# Fitting a minibinder to GlmU

How does a small protein grip a surface that mixes backbone hydrogen-bonding groups, greasy side chains and charges? That is the problem at this site on the bacterial bifunctional protein GlmU, where a strand lies beside helices and loops.

Target sequence: MKLSRTIVIGCAGAGTRLGWGIPKALIEVDGKSLLTRHLENLRDEEDIRIVVGYQAEKVIACAKNFRDDIKIVYNYDYLTTGTGASVTLAAVDANEYILNLDGDLIVHPEDMKIILSYPGEFVSGGKVTTEDPWFVQTMIKEETEYAIGFTKQEGTHEWNGIAQMRKSRLRPGKGHVFQMVEPYLPVPYLSARTREIDTISDYNNVIEAIRNNCMWN

Starting binder, 66 residues: MDIEKLLENAVRDDREDELDFDDDQVRGYIIEADPGDPDRANTQVLIASADGRQLRSIRKWVPLPQ

Computed backbone of the complex, before any changes:
């Protein structure tokens, strides 16, 4: 039985990456935008919402080139709020569960299949691949790994911006999506192979990894 | 989509019913095209409560920009 879910892709942030002048979700890697890569992973899914703000028409045009059944959510406060505000806006009249995907992320397609089939709440992380990560603290209990906290200090699990939660957990606020989940920990932790692009250094590292055929190692 | 034009259409198309909110309470919009009328969108205006703890919405039909 399929989970009653709305999938939210957060694409609202003002992309101020060193004068590139485009939304982060429209950064191209190996000939495809990050948003297109998400939509490819989601081609068999329904009830997809994309949160827009900065250069919204460009993000919308990209999405419409892929499929025409996406709901557009405009975050009026995109200059001053984070991913938590965006997903909270996108959850109005949504299905019971919200799957959040940050728009600056590439997810291995096989790991996305596992994520899409998971029948409950979770947070996700992966190997550390960025310069300035948030870490997920975990604990194994009865053969299940649980997220028990988030920290900037140190760790081996990088918060990757993927979380699934009941929509009733969301509240208006300014923080990150993981901060919306924090009060409800512990929840299951799902490992996924991901790449996140926040900086020019992150972008260059991804391009080099593709050249060396080690994107997912 | 031109968000400024959408806002102008929503305000101009405002009916005699009361919209009990300040502009600074608006947080966003959910926009869905009407499958039966491609020239209109079903728009939810997302409004924060005075205490900031809840979101509510008001549904409006707005013309899509030409």
């Amino acid at each position: 039985m399929k989970l009653s879910r709305t999938i939210v892709i957060g694409c609202a942030g003002a992309g101020t990456r060193l004068g590139w002048g485009i939304p982060k979700a429209l950064i191209e890697v190996d000939g495809k935008s990050l948003l297109t890569r998400h939509l490819e992973n989601l081609r068999d899914e329904e009830d997809i919402r994309i949160v827009v703000g900065y250069q919204a028409e460009k993000v919308i045009a990209c999405a419409k080139n892929f499929r025409d059944d996406i709901k557009i959510v405009y975050n009026y406060d995109y200059l001053t709020t984070g991913t938590g505000a965006s997903v909270t806006l996108a959850a109005v009249d949504a299905n019971e569960y919200i799957l959040n995907l940050d728009g600056d992320l590439i997810v291995h397609p096989e790991d996305m299949k596992i994520i899409l089939s998971y029948p409950g709440e979770f947070v996700s992380g992966g190997k550390v691949t960025t310069e300035d990560p948030w870490f997920v603290q975990t604990m194994i209990k009865e053969e299940t790994e649980y997220a028990i906290g988030f920290t900037k200090q140190e760790g081996t699990h990088e918060w990757n911006g993927i979380a699934q939660m009941r929509k009733s957990r969301l509240r208006p606020g300014k923080g990150h999506v993981f901060q919306m989940v924090e009060p409800y920990l512990p929840v299951p932790y799902l490992s996924a192979r991901t790449r996140e692009i926040d900086t020019i250094s992150d972008y260059n590292n991804v391009i080099e990894a593709i050249r060396n055929n080690c994107m997912w190692n | 989509m031109d968000i400024e034009k959408l806002l102008e259409n929503a305000v101009r198309d405002d009916r005699e019913d009361e919209l009990d909110f300040d502009d600074d309470q608006v947080r966003g919009y959910i926009i869905e095209a009407d499958p039966g009328d491609p020239d209109r969108a079903n728009t939810q205006v997302l409004i924060a409560s005075a205490d900031g703890r809840q979101l509510r919405s008001i549904r409006k039909w707005v013309p899509l920009p030409q």

All structures and outcomes here are computed, and none is measured. Each candidate makes one or more swaps in the incumbent, the best binder so far, and is ranked against it.

## Candidate 1

What happens on changing methionine 1 to glutamine, glycine 28 to phenylalanine and tyrosine 29 to methionine? Met1 grazes target Glu57. On the binder's first strand, Gly28 skims target Tyr74, Tyr76 and Leu89, while Tyr29 rests against Tyr74 and pairs with its backbone.

Prediction: The candidate is inferior by the score, and no reliable bound arrangement emerges. Phenylalanine may not fit where glycine sat, but the swaps are not tested separately.

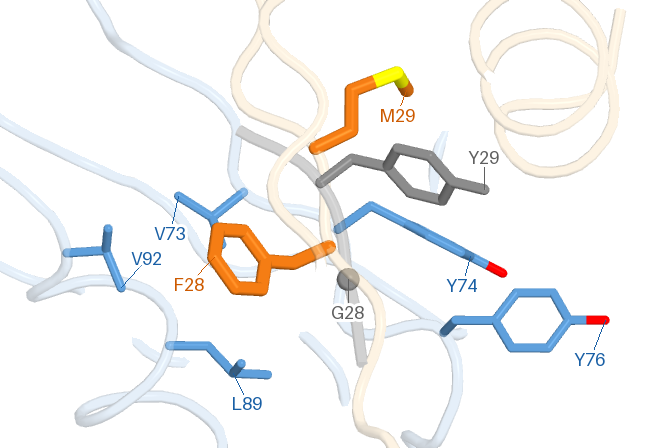
Tyrosine 29 to methionine and glycine 28 to phenylalanine near target Tyr74, Tyr76 and Leu89, with old side chains gray, new ones orange and target residues blue. Each close-up shows one of several predicted models, with close polar atoms joined by dashes; some don't hold up in repeat predictions, and the text doesn't count them.

## Candidate 2

Binder Ile31, on the first strand, pairs backbones with target Ile72. What does isoleucine 31 to tyrosine do?

Prediction: The predicted effect is negative. The binder cannot be placed with confidence, perhaps because the larger ring disturbs strand pairing.

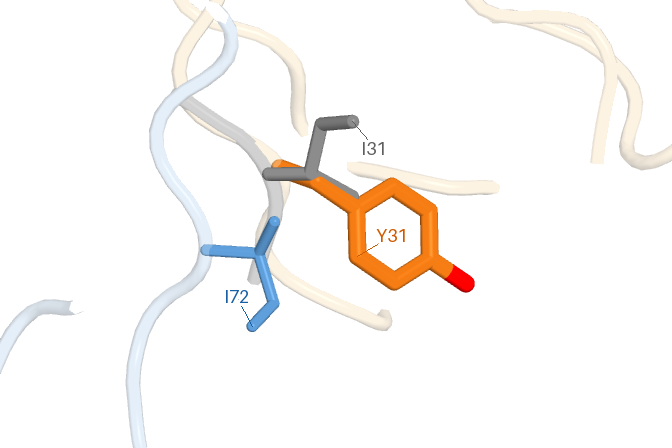
Isoleucine 31 to tyrosine beside target Ile72.

## Candidate 3

Leu46, on the binder's second strand, lies against target Leu89 and Val92. How does leucine 46 to histidine fare?

Prediction: It is inferior by the score, with no dependable pose. A polar ring probably suits this greasy patch poorly.

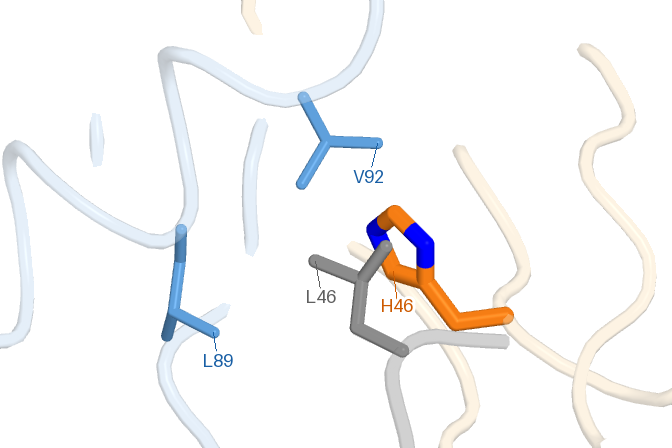
Leucine 46 to histidine, overlaid on the earlier pose, with target Leu89 and Val92.

## Candidate 4

What about tyrosine 29 to isoleucine, where the old residue meets target Tyr74 through both packing and a backbone hydrogen bond?

Prediction: The predicted effect is strongly positive, making this the incumbent. Ile29 keeps the backbone bond and leans on target Tyr76, which binder Val26 now also touches. Isoleucine favors strands, and its compact, nonpolar shape may allow a closer fit.

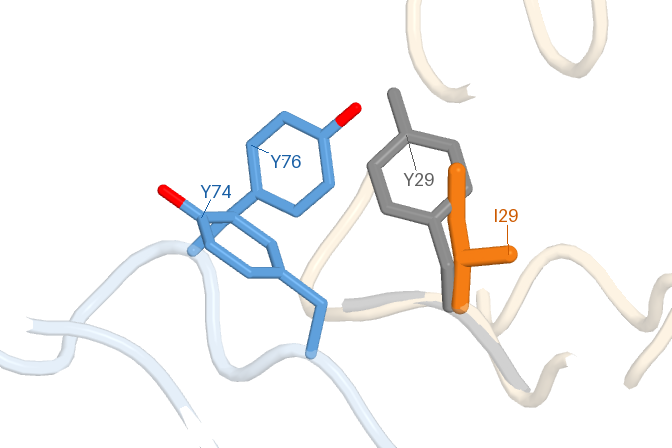
Tyrosine 29 to isoleucine with target Tyr74 and Tyr76.

## Candidate 5

How do glutamate 4 to aspartate, arginine 27 to methionine and isoleucine 30 to valine combine? Helical Glu4 grazes target Glu57. On the first strand, Arg27 pairs backbones with target Tyr76 and forms a salt bridge with Asp77, while Ile30 touches target Lys71 and Val73.

Prediction: Together they are far inferior by the score. Asp4 still grazes Glu57 and Met27 keeps the backbone bond, but the salt bridge goes and Val30 loses Lys71. These losses plausibly outweigh a new hydrogen bond from binder Gln44 to target Asp93, though neither is isolated.

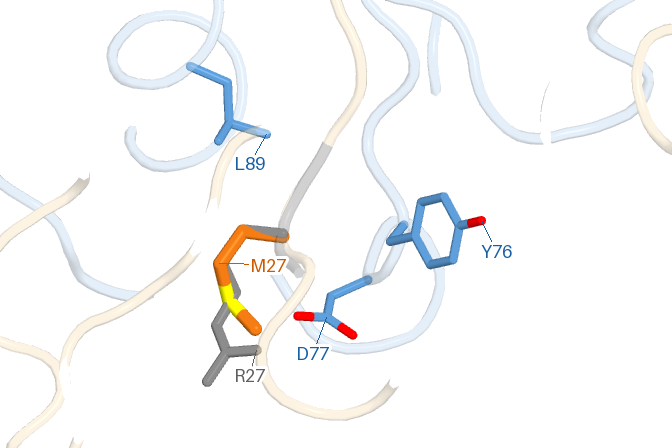
Arginine 27 to methionine near target Tyr76, Asp77 and Leu89.

## Candidate 6

Binder loop residue Gln54 only brushes target Pro172. What follows from glutamine 54 to valine?

Prediction: The predicted effect is negative. Val54 reaches target Val92, and its loop gains contacts with target Pro172 and Gly173. However, binder Leu55 leaves target Thr88, Leu89 and Val92, which may cost more than the loop gains.

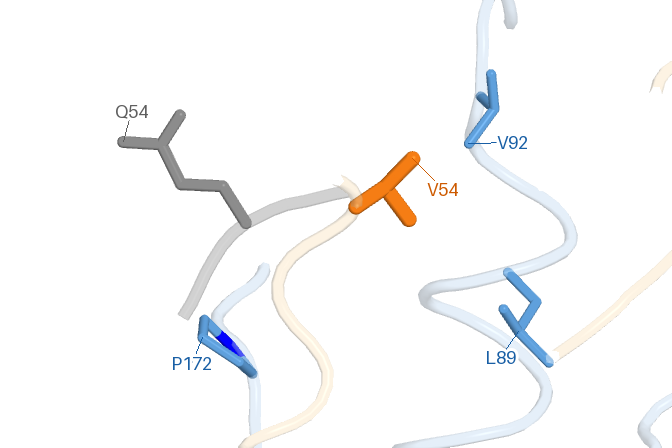
Glutamine 54 to valine with target Leu89, Val92 and Pro172.

## Candidate 7

Trp61, on the binder's third strand, has no lasting target contact. What does tryptophan 61 to asparagine bring?

Prediction: The candidate is superior by the score and becomes the incumbent. Asn61 has no lasting contact either, so the contacts leave the gain unexplained.

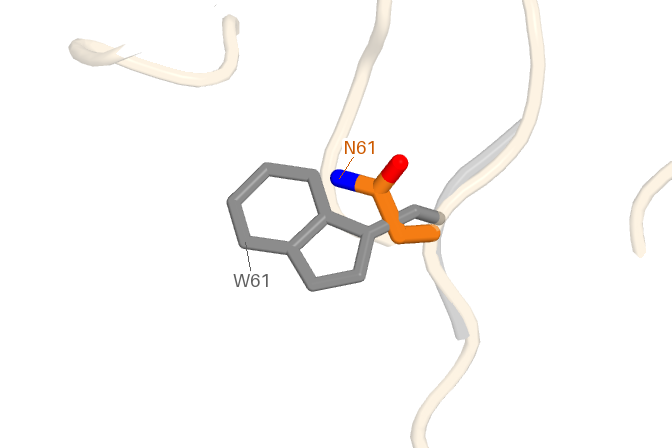
Tryptophan 61 to asparagine, with no target residue near enough to draw.

## Candidate 8

Binder Ile29 pairs with target Tyr74 and leans on Tyr76. How does isoleucine 29 to threonine compare?

Prediction: Threonine is inferior by the score. It keeps both contacts and adds a hydrogen bond to Tyr76. Binder Met1 and Val26 gain packing, but Leu55 loses target Leu89 and Pro172. Since isoleucine and threonine branch alike, isoleucine's extra nonpolar surface may be what matters.

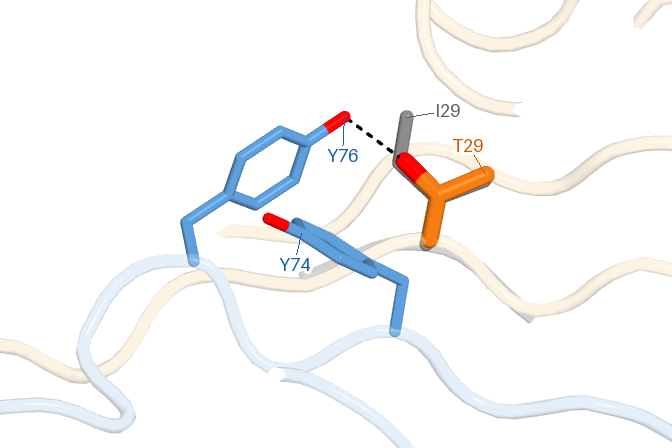
Isoleucine 29 to threonine beside target Tyr74 and Tyr76.

## Candidate 9

What comes of leucine 19 to serine, at a binder loop position without steady target contact?

Prediction: The predicted effect is about neutral, and the incumbent stays. Ser19 likewise holds no contact, though binder Ile30 picks up target Lys71.

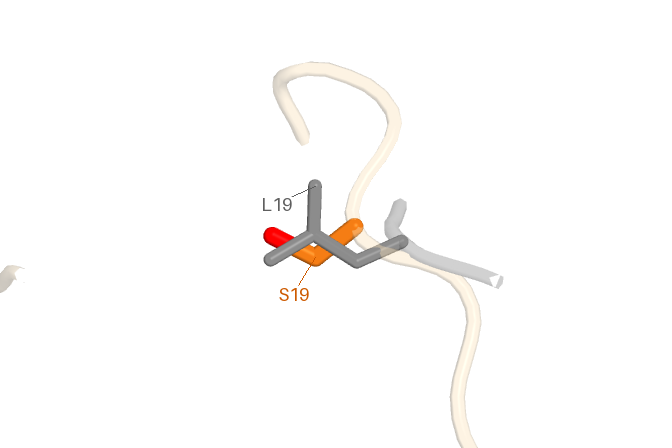
Leucine 19 to serine, with no target residue in drawing range.

## Candidate 10

With Asn61 now in the binder, how does glutamine 54 to valine fare? The glutamine still just grazes target Pro172.

Prediction: Again the predicted effect is negative. Val54 meets target Val92 and binder Asp51 bonds to target Gly173, but binder Leu55 loses target Leu89 and Pro172, suggesting a similar trade.

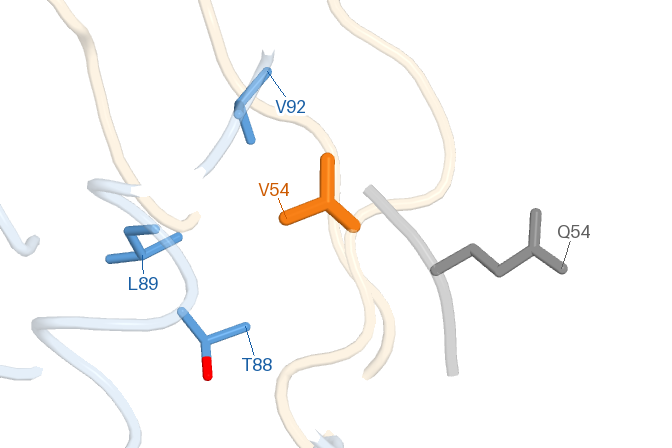
Glutamine 54 to valine near target Thr88, Leu89 and Val92, with the old binder overlaid on the new pose.

## Candidate 11

What about leucine 7 to isoleucine, isoleucine 30 to methionine and leucine 46 to tyrosine? Helical Leu7 touches target Tyr74 and Tyr76, Ile30 touches target Val73, and Leu46 covers target Leu89 and Val92.

Prediction: The trio is inferior by the score. Those contacts persist, while Met30 adds target Arg49 and Lys71, and Tyr46 adds Val73 and a hydrogen bond to the Leu89 backbone. Larger side chains may touch more yet fit less comfortably, though no single swap can be blamed.

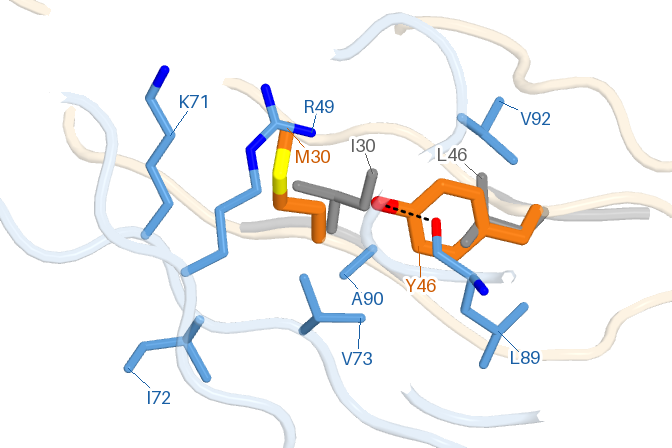
Isoleucine 30 to methionine and leucine 46 to tyrosine among target Arg49, Lys71, Val73, Leu89 and Val92.

## Candidate 12

What if aspartate 14 to alanine and leucine 19 to serine accompany glutamine 54 to valine? Helical Asp14 and loop Leu19 lack steady target contacts, and Gln54 brushes target Pro172.

Prediction: The predicted effect is positive, and all three swaps enter the incumbent. Val54 meets target Val92, binder Asp51 and Arg53 settle against Pro172, and Asp51 pairs backbones with target Gly173. Binder Leu55 again loses Leu89 and Pro172 of the target. Alanine may stabilize the helix, but it is never tried alone, so credit belongs to the combination.

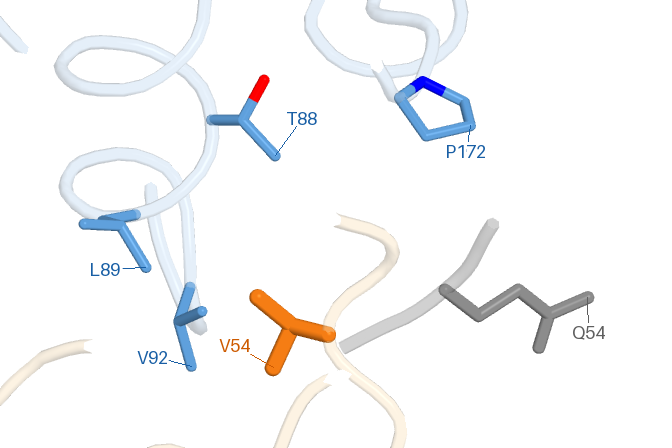
Glutamine 54 to valine with target Thr88, Leu89, Val92 and Pro172.

## Candidate 13

How do isoleucine 3 to valine, glutamate 32 to glutamine and valine 54 to alanine compare? Helical Ile3 touches target Glu57 and Ile60, strand residue Glu32 touches target Lys71, and Val54 touches target Val92.

Prediction: The candidate is roughly level by the score and is not kept. Val3 loses Ile60, Ala54 loses Val92, and Gln32 retains Lys71. Binder Asp51 lets go of the target loop, while Leu55 regains target Leu89, one of several gains that may compensate.

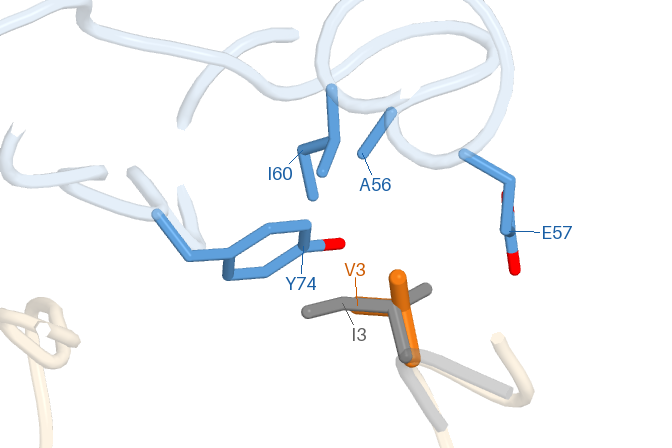
Isoleucine 3 to valine near target Glu57 and Ile60.

## Candidate 14

What results from leucine 7 to tyrosine, proline 38 to aspartate and leucine 46 to isoleucine? Leu7 touches target Tyr74, loop Pro38 has no steady partner, and Leu46 covers target Leu89 and Val92.

Prediction: Their predicted effect is negative. Ile46 keeps both contacts and Tyr7 adds target Tyr76, but binder Val26 and Ile29 lose that ring. The new tyrosine may displace them, though the other swaps could contribute.

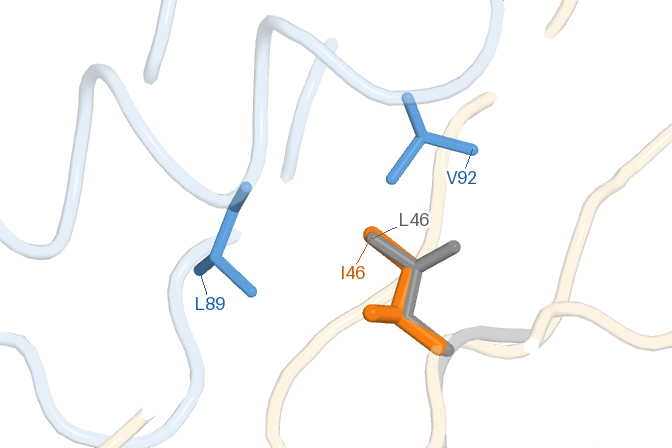
Leucine 46 to isoleucine beside target Leu89 and Val92.

## Candidate 15

Binder loop residue Asp51 rests on target Pro172 and pairs backbones with Gly173. What does aspartate 51 to methionine do?

Prediction: It is far inferior by the score, leaving the bound arrangement uncertain. Short polar side chains often brace turns, which methionine probably cannot do here.

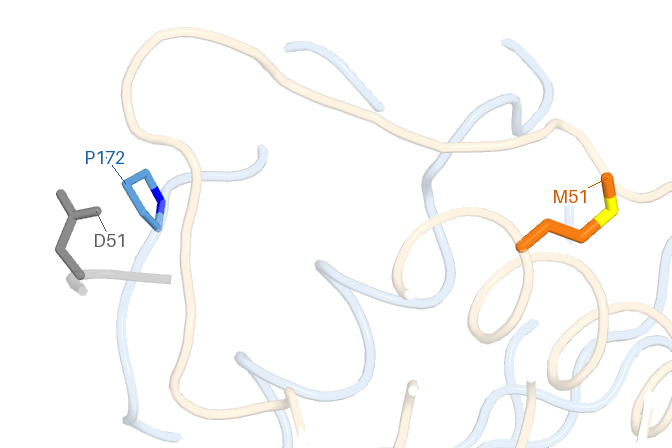
Aspartate 51 to methionine, overlaid on the earlier pose, beside target Pro172.

## Candidate 16

Val26, in the loop before the binder's first strand, touches target Tyr76. What follows from valine 26 to phenylalanine?

Prediction: The predicted effect is strongly negative. Phe26 reaches target Asp77, Ala85, Thr88, Leu89, Gly173 and Lys174, but binder Ile3, Ile31 and Asp51 lose their packing against target Ile60, Ile72 and Pro172, respectively. The ring may act as a wedge that shifts the whole binder.

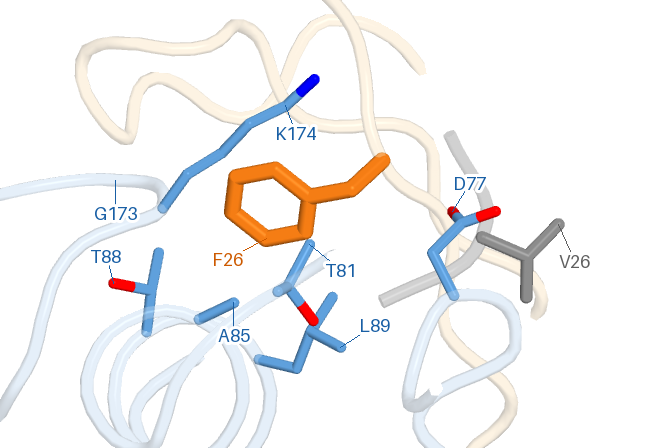
Valine 26 to phenylalanine among target Asp77, Ala85, Thr88, Leu89 and Lys174, with the old binder overlaid on the new pose.

## Candidate 17

Binder Ile3 lies against target Glu57 and Ile60. How does isoleucine 3 to lysine fare?

Prediction: Lysine is far inferior by the score. It forms a salt bridge with Glu57 but gives up the packing, and binder Ile31 stops packing against target Ile72. Valine also loses Ile60 in a level candidate, so the trouble may be placing a charge in a nonpolar position.

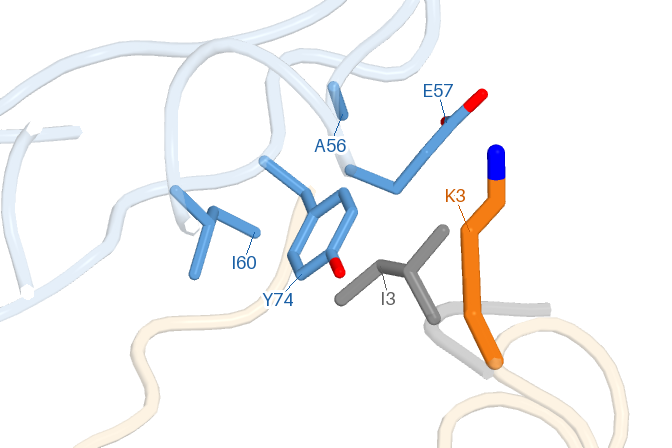
Isoleucine 3 to lysine near target Glu57 and Ile60.

## Candidate 18

What about aspartate 51 to asparagine, where the aspartate touches target Pro172 and bonds to the Gly173 backbone?

Prediction: The predicted effect is essentially neutral, so Asp51 stays. Asn51 preserves both contacts. Set beside methionine, this suggests that a short polar shape matters more than charge.

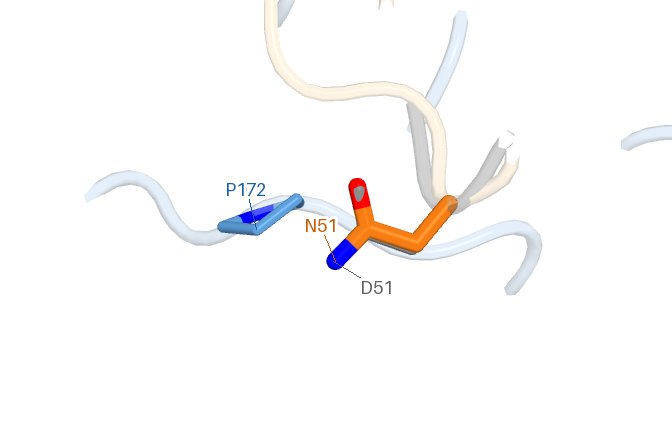
Aspartate 51 to asparagine beside target Pro172.

## What does this target want?

Candidate 12 is the best overall, far superior to the start by the score, with a confidently predicted interface. It carries Ala14, Ser19, Ile29, Val54 and Asn61.

Its sequence: MDIEKLLENAVRDAREDESDFDDDQVRGIIIEADPGDPDRANTQVLIASADGRVLRSIRKNVPLPQ

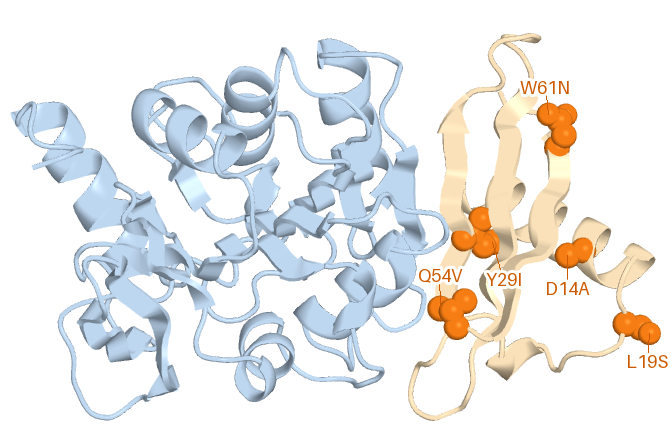
The whole final complex, with the target pale blue, the binder pale orange and side chains that differ from the start as orange spheres.

The predictions favor a binder strand whose residues 27, 29 and 31 pair backbones with target Tyr76, Tyr74 and Ile72. Isoleucine is preferred at 29 and 31, and Ile30 covers target Lys71, Val73 and Val92. Binder Arg27 and Arg59 supply positive charges opposite target Asp77 and Asp93.

Around that strand, they favor moderately sized nonpolar side chains at binder positions 3, 7, 26 and 46, and aspartate or asparagine at 51 against target Pro172 and Gly173. Val54 comes out ahead only alongside Ala14 and Ser19.

They disfavor aromatic bulk at 26, 29 and 31, lysine at 3, threonine at 29, histidine at 46 and methionine at 51. An added contact tends to be a poor bargain when it costs nonpolar packing elsewhere.